A phenylalanine lay on a strand of our target, with a tyrosine nearby and a run of acidic residues just beyond. Together they formed a binding site on a bacterial protein containing a HicB-like antitoxin domain, and our binder was a nanobody.

The target: MPTRYRYTIEIIPEEDGIGYYAVVPSLPGCFSQGKTIEEAKKNIKEAIALHIKSLKKAGEPIPSESAEAYKTVIEVAA

The starting nanobody: EVQLVESGGGLVRAGGSLRLSCAASLRDADIYILGMGWFRQDPGKEREFVAAIKWFVDDTSYPDSVKGRFTISKDNARNAVYLQMNNLKPEDTAVYYCAVKIVIVVNRRQYTYWGQGTQVTVSS

Folding the sequences together gives this model.
Amino acid sequence: MPTRYRYTIEIIPEEDGIGYYAVVPSLPGCFSQGKTIEEAKKNIKEAIALHIKSLKKAGEPIPSESAEAYKTVIEVAA
Amino acid sequence: EVQLVESGGGLVRAGGSLRLSCAASLRDADIYILGMGWFRQDPGKEREFVAAIKWFVDDTSYPDSVKGRFTISKDNARNAVYLQMNNLKPEDTAVYYCAVKIVIVVNRRQYTYWGQGTQVTVSS
Repeated sequence: MPTRYRYTIEIIPEEDGIGYYAVVPSLPGCFSQGKTIEEAKKNIKEAIALHIKSLKKAGEPIPSESAEAYKTVIEVAA
Repeated sequence: EVQLVESGGGLVRAGGSLRLSCAASLRDADIYILGMGWFRQDPGKEREFVAAIKWFVDDTSYPDSVKGRFTISKDNARNAVYLQMNNLKPEDTAVYYCAVKIVIVVNRRQYTYWGQGTQVTVSS
């Protein structure tokens, strides 16, 4: 049976207004990009698979996400 | 810290070719390249976009003025980008600047760094 992995991803707009980059906080160095959010999501899925394959080939542990966390936005005046 | 080293400019006759190179030196582990590209500028004019390539996908961009004549390519392992310029015209004469866009992942700050520029002169 194939092992299934679950990772939180962050998709952030590039500041030049052209596309998005995607990052996986628990997999340092695992990045991708896309012209739309959906394209970036598709591409980061492929990047995660390659990253896991590389970790397995190097004999390194594969990180897992087990902890619950909340992420929110706070506005401040300064 | 990011530094760019450009090379490959010079003087060439119309119809000729040049290949520009640019390597980025990244000294911090938390900095990642999002893309690299080339811009050019004549004295007294605004800087003109020439070519760009995304770092994590194979997406390239060119304006109509160079499309079909110029090709951007990258070497991710060397943090380098190249611009192959074919069928050069006198109007391609300019200072060519390498640019790199980076991200600091921990705070999501994005920055663009510019090279010193290399002169390309196309004689008729």

Every structure here was predicted, and every effect on binding was computed from those models rather than measured. Numbering runs sequentially along each chain, with no antibody scheme, and replacements were always in the nanobody.

## Variant 1: positions 57, 103 and 108

We began with threonine in place of Val57, tryptophan in place of Val103 and valine in place of Arg108. On the target, Val57 had touched Gln33 and Val103 had touched Tyr21, while Arg108 paired with Glu10, lay against Ile12 and sat near the like charge of Lys71.

Predicted affinity fell sharply. No reliable complex emerged, so we can only suspect that tryptophan was too bulky for valine's place.

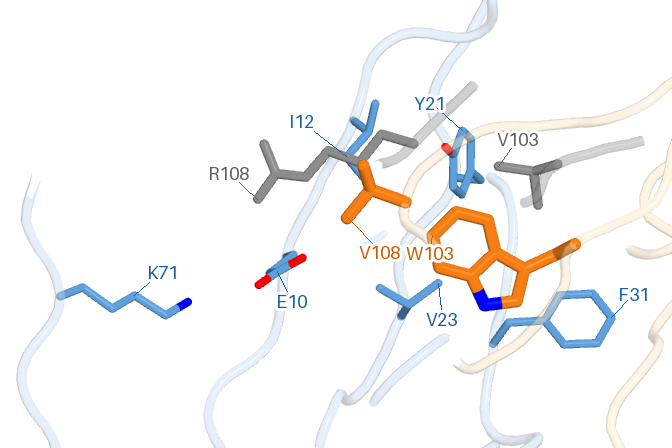
Valine in place of Arg108 and tryptophan in place of Val103, with old side chains gray, new ones orange and target residues, including Glu10 and Tyr21, blue. In every panel, a dashed line is a polar contact in that particular model; the text goes by what most predictions agree on, which may be fewer bonds.

## Variant 2: positions 57, 61 and 101

Next came isoleucine in place of Val57, histidine in place of Ser61 and leucine in place of Lys101. Val57 had rested on target Gln33, Ser61 had no lasting partner, and Lys101 had formed salt bridges with target Glu14 and Asp16.

Predicted affinity rose, and this became the running best. In CDR2, Ile57 reached target Gly34 as well as Gln33, and His61 met target Ile18. Leu101 lay against target Asp16, which now paired with the nanobody's Lys54. Broader packing plausibly helped, though no single replacement could take the credit.

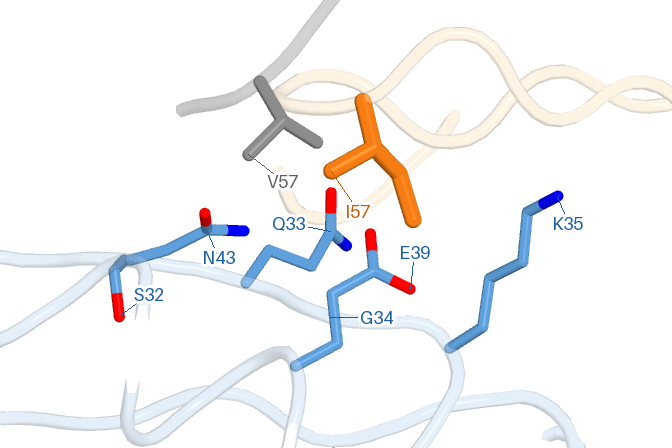
Isoleucine in place of Val57, beside target Gln33, Gly34 and Lys35.

## Variant 3: positions 32 and 34

In CDR1, we had serine in place of Tyr32 and lysine in place of Leu34. Both old residues had touched target Phe31, our opening phenylalanine. Leu34 also met target Glu14 and Tyr21 and made a backbone hydrogen bond to Gln33.

The pair was computed to be strongly unfavorable, and the nanobody could not be placed with confidence. Burying a charge beside those aromatic rings may have been costly.

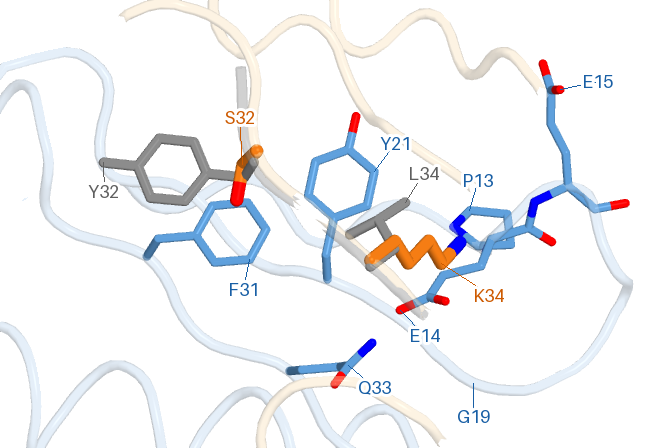
Lysine in place of Leu34 and serine in place of Tyr32, overlaid on the earlier pose near target Tyr21 and Phe31.

## Variant 4: positions 34 and 108

This variant put phenylalanine in place of Leu34 and tyrosine in place of Arg108. The leucine had sat against the target's aromatic pair, and the arginine against its Glu10, Ile12 and Val23.

Predicted affinity was far lower. With no trustworthy model to inspect, crowding by the rigid rings remained a guess.

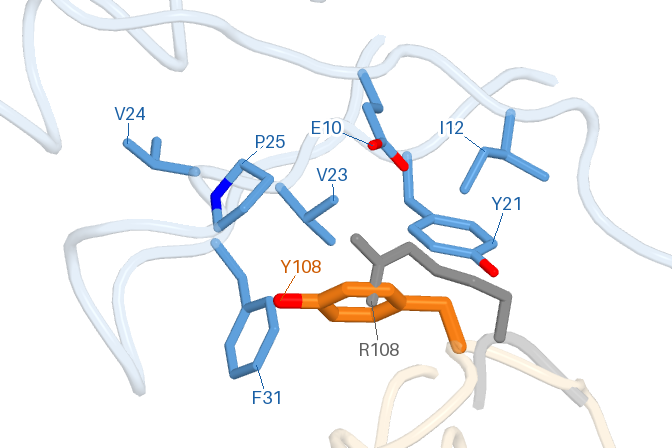
Tyrosine in place of Arg108, near target Glu10, Ile12 and Val23.

## Variant 5: positions 108 and 110

CDR3 then received lysine in place of Arg108, the partner of target Glu10, and leucine in place of Gln110. That glutamine had hydrogen-bonded to the target backbone at Pro13 and Glu15.

These replacements were predicted to diminish binding greatly, and the binding geometry was uncertain. Lysine kept the positive charge, but leucine's side chain cannot form hydrogen bonds, which made the lost amide a reasonable suspect.

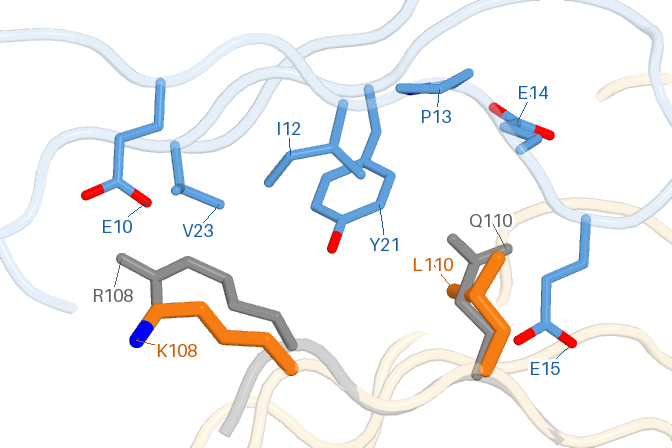
Lysine in place of Arg108 and leucine in place of Gln110, overlaid on the earlier pose near target Glu10, Pro13 and Glu15.

## Variant 6: positions 32 and 107

Here we had lysine in place of Tyr32, which had leaned on target Phe31, and threonine in place of Asn107, which had no regular target contact.

Predicted affinity increased, and both replacements were carried forward. Lys32 still lay against Phe31, presumably through its hydrocarbon stem, and Thr107 found no steady partner. The contacts did not explain the gain.

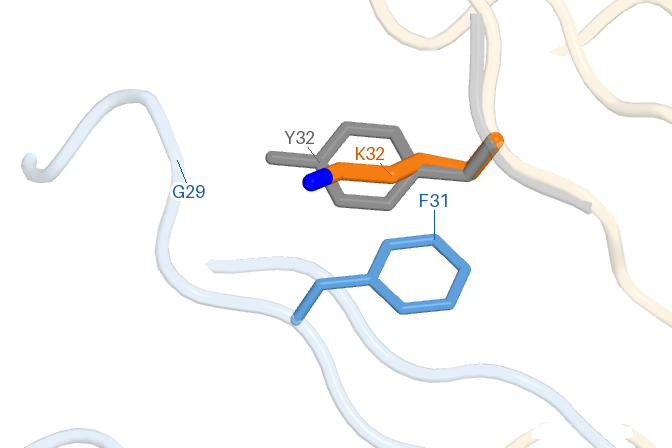
Lysine in place of Tyr32, beside target Gly29 and Phe31.

## Variant 7: positions 35, 55, 56 and 105

Now came serine in place of Gly35, methionine in place of Trp55, tyrosine in place of Phe56 and leucine in place of Val105. Gly35 had lacked a stable contact. Trp55 and Phe56 had made backbone hydrogen bonds to target Gln33, and Phe56 and Val105 had touched target Phe31.

The set was predicted to boost binding and became the running best. Ser35 added a hydrogen bond to target Asp16, and the other replaced positions kept their contacts, although the nanobody's Val103 lost touch with Phe31. The new bond to the acidic loop may have contributed, but it was not tested alone.

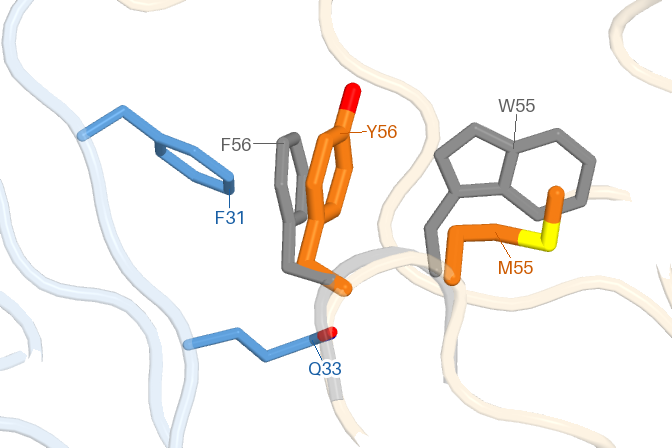
Tyrosine in place of Phe56 and methionine in place of Trp55, beside target Phe31 and Gln33.

## Variant 8: positions 34, 35 and 54

We then saw asparagine in place of Leu34, phenylalanine in place of Ser35 and arginine in place of Lys54. On the target, Leu34 had covered the aromatic pair and Ser35 had bonded to Asp16, while Lys54 bridged Glu14 and Asp16 and hydrogen-bonded to the Ile18 backbone.

Predicted affinity decreased steeply, with no dependable pose. Lost nonpolar packing and extra bulk beside the acidic loop were both possible causes.

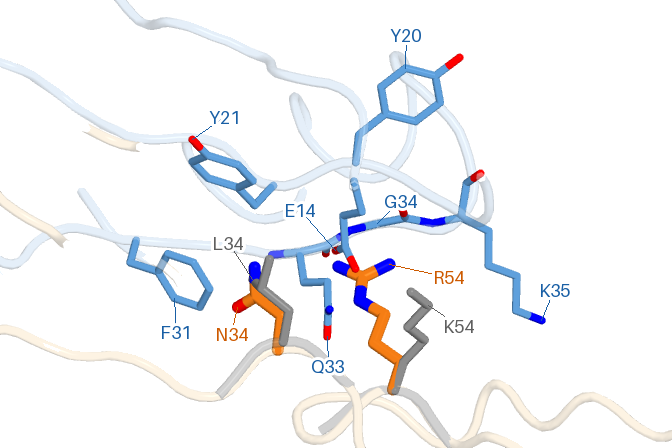
Arginine in place of Lys54 and asparagine in place of Leu34, overlaid on the earlier pose near target Glu14, Tyr21 and Gln33.

## Variant 9: positions 34, 59 and 110

This one carried isoleucine in place of Leu34, phenylalanine in place of Asp59 and methionine in place of Gln110. The old residues had met, respectively, the target's aromatic pair, its Lys35, and its backbone at Pro13 and Glu15.

The combination was computed to be highly unfavorable. Phe59 added contact with target Ile18, but Ile34 no longer reached Tyr21, and Met110 packed without glutamine's hydrogen bonds. Side-chain shape at 34 and polarity at 110 may both have mattered.

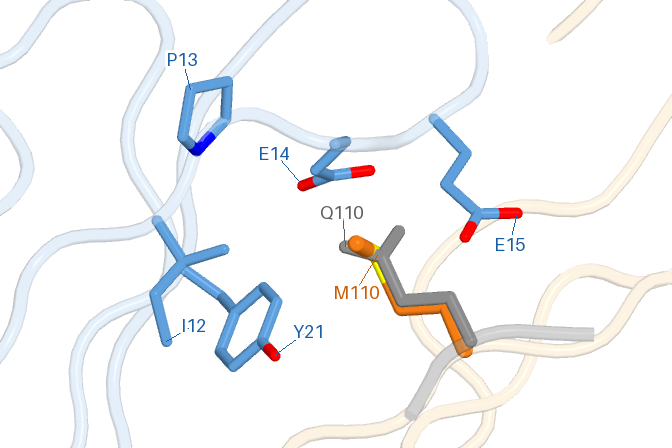
Methionine in place of Gln110, beside target Pro13, Glu14 and Glu15.

## Variant 10: positions 34, 59, 101 and 105

Next were tyrosine in place of Leu34, glutamate in place of Asp59, glutamine in place of Leu101 and phenylalanine in place of Leu105. On the target, Leu34 and Leu105 had shared Phe31, Asp59 had touched Lys35, and Leu101 had touched Asp16.

Predicted affinity fell a long way. Glu59 kept its contact, but Tyr34 lost target Tyr21, Gln101 only grazed Asp16, and Phe105 left Phe31 for Val23 and Pro28. The larger rings seemed to fit the aromatic patch less well.

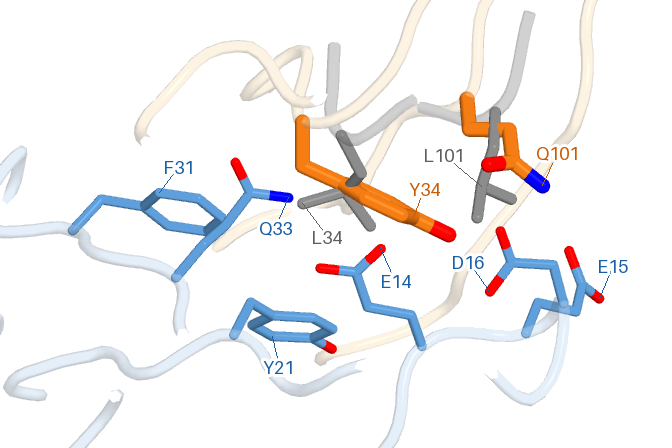
Tyrosine in place of Leu34 and glutamine in place of Leu101, near target Asp16, Tyr21 and Phe31.

## Variant 11: positions 34 and 108

Arginine in place of Leu34 came with tryptophan in place of Arg108. The leucine had touched target Glu14, Tyr21 and Phe31, and Arg108 had stretched over target Ile12 and Val23 to Glu10.

Predicted affinity was much lower, and no convincing complex formed. Even with Glu14 nearby, a charged group probably suited leucine's aromatic surroundings poorly.

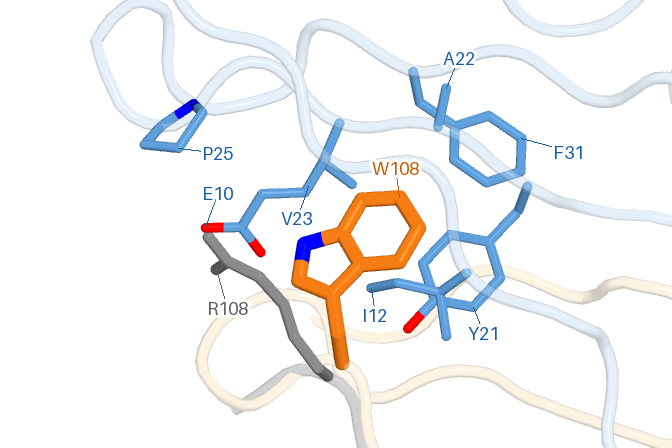
Tryptophan in place of Arg108, overlaid on the earlier pose near target Glu10, Ile12 and Val23.

## Variant 12: positions 32, 54, 56 and 61

Here came glycine in place of Lys32, alanine in place of Lys54, asparagine in place of Tyr56 and serine in place of His61. On the target, Lys32 and Tyr56 had touched Phe31, Lys54 had paired with Glu14 and Asp16, and His61 had met Ile18.

This was predicted to diminish binding severely. Asn56 gained a hydrogen bond to target Gln33, but the other new residues made little or no contact. Losing Lys54's salt bridges was probably part of the cost.

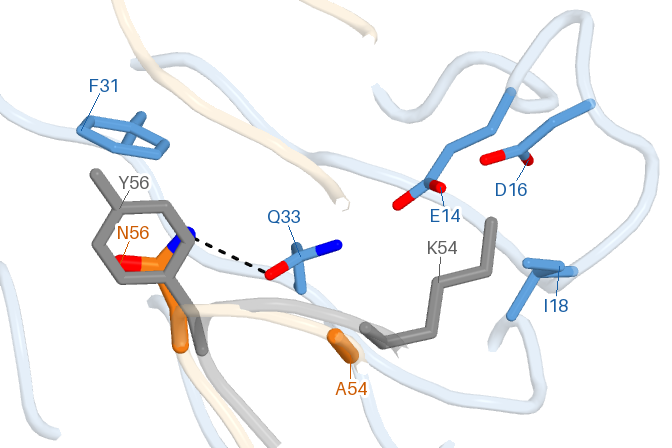
Alanine in place of Lys54 and asparagine in place of Tyr56, near target Glu14, Asp16 and Gln33.

## Variant 13: positions 34, 56 and 110

We moved to phenylalanine in place of Leu34, serine in place of Tyr56 and leucine in place of Gln110. Leu34 and Tyr56 had lain against target Phe31, while Gln110 bonded to the target backbone.

Predicted affinity decreased greatly, leaving the pose unresolved. Phe34 and Leu110 had each appeared in an unfavorable variant before, which cast suspicion on both without isolating either.

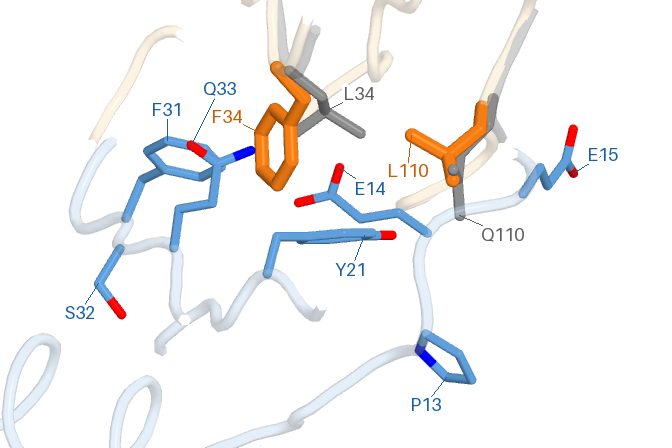
Leucine in place of Gln110 and phenylalanine in place of Leu34, overlaid on the earlier pose near target Glu15, Tyr21 and Phe31.

## Variant 14: positions 35 and 103

This variant had methionine in place of Ser35, the partner of target Asp16, and aspartate in place of Val103, which had rested on target Tyr21.

The pair was computed to be very unfavorable. No pose was firm enough to read, but a carboxylate near an acidic loop could be repelled, and methionine lacked serine's hydroxyl.

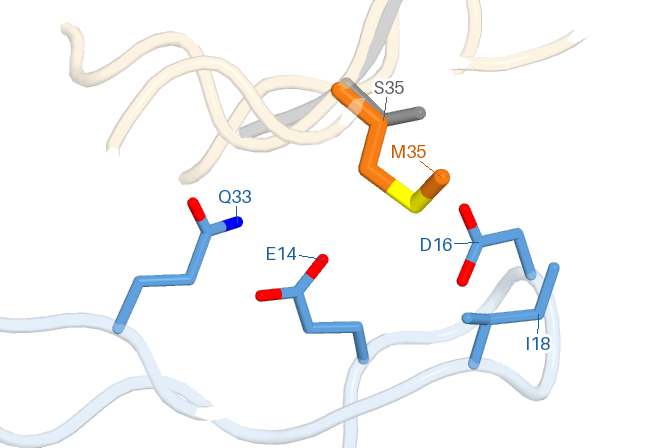
Methionine in place of Ser35, overlaid on the earlier pose near target Glu14 and Asp16.

## Variant 15: positions 54, 57, 101 and 105

Then came threonine in place of Lys54, glutamine in place of Ile57, lysine in place of Leu101 and tyrosine in place of Leu105. Lys54 and Leu101 had faced the target's acidic loop, Ile57 had run along its Gln33 to Lys35, and Leu105 had touched its Phe31.

Predicted affinity fell sharply. Yet Lys101 paired with target Glu14 and Asp16, Gln57 bonded to target Glu39, and Tyr105 bonded to the target backbone at Val24, Leu27 and Cys30. Meanwhile Thr54 scarcely reached the target, and Ser35 and His61 lost their partners. The new contacts apparently could not make up for the network around Lys54.

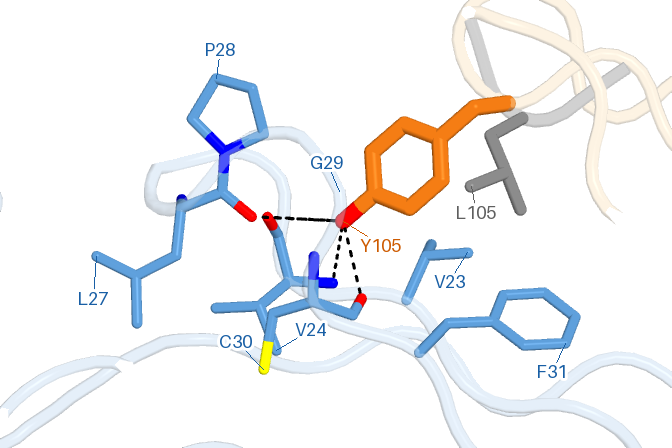
Tyrosine in place of Leu105, among target Val24, Leu27, Cys30 and Phe31.

## Variant 16: positions 34, 56 and 108

Here we had methionine in place of Leu34, phenylalanine in place of Tyr56 and alanine in place of Arg108. Leu34 and Tyr56 had shared target Phe31, and Arg108 had paired with target Glu10.

Predicted affinity was essentially unchanged, so the running best stayed. Met34 preserved leucine's contacts, and Phe56 preserved tyrosine's. Ala108 kept only a backbone hydrogen bond to target Tyr21, suggesting that the salt bridge was dispensable, unless the other replacements offset its loss.

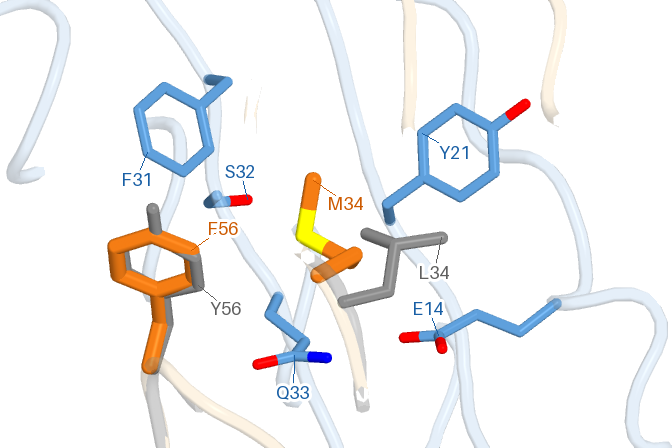
Methionine in place of Leu34 and phenylalanine in place of Tyr56, beside target Tyr21, Phe31 and Gln33.

## What the predictions favored

The overall best was variant 7, which included the replacements from variants 2 and 6. Its predicted affinity was far higher than the starting nanobody's.

Its sequence: EVQLVESGGGLVRAGGSLRLSCAASLRDADIKILSMGWFRQDPGKEREFVAAIKMYIDDTHYPDSVKGRFTISKDNARNAVYLQMNNLKPEDTAVYYCAVLIVILVTRRQYTYWGQGTQVTVSS

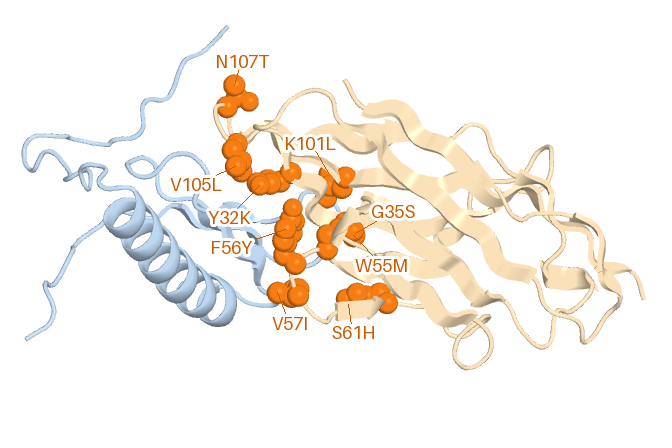
The whole final complex, with the target pale blue, the nanobody pale orange and side chains that differ from the start as orange spheres.

The predictions favored covering target Tyr21 and Phe31 with moderately sized nonpolar side chains: leucine or perhaps methionine at nanobody position 34, valine at 103 and leucine at 105, with an aromatic ring at 56. Along the target's Gln33 strand, they favored CDR2 backbone hydrogen bonds and isoleucine at 57. Around its acidic loop, they favored lysine at 54, serine at 35, histidine at 61, leucine at 101 and glutamine at 110. Positions 32 and 108 appeared to allow some latitude.

Because replacements came in groups, the warnings remained inferences. The predictions argued against rings, charged or polar groups and beta branching at 34, bulk at 35, an acid or large ring at 103, and giving up Lys54 or Gln110, even for new contacts elsewhere.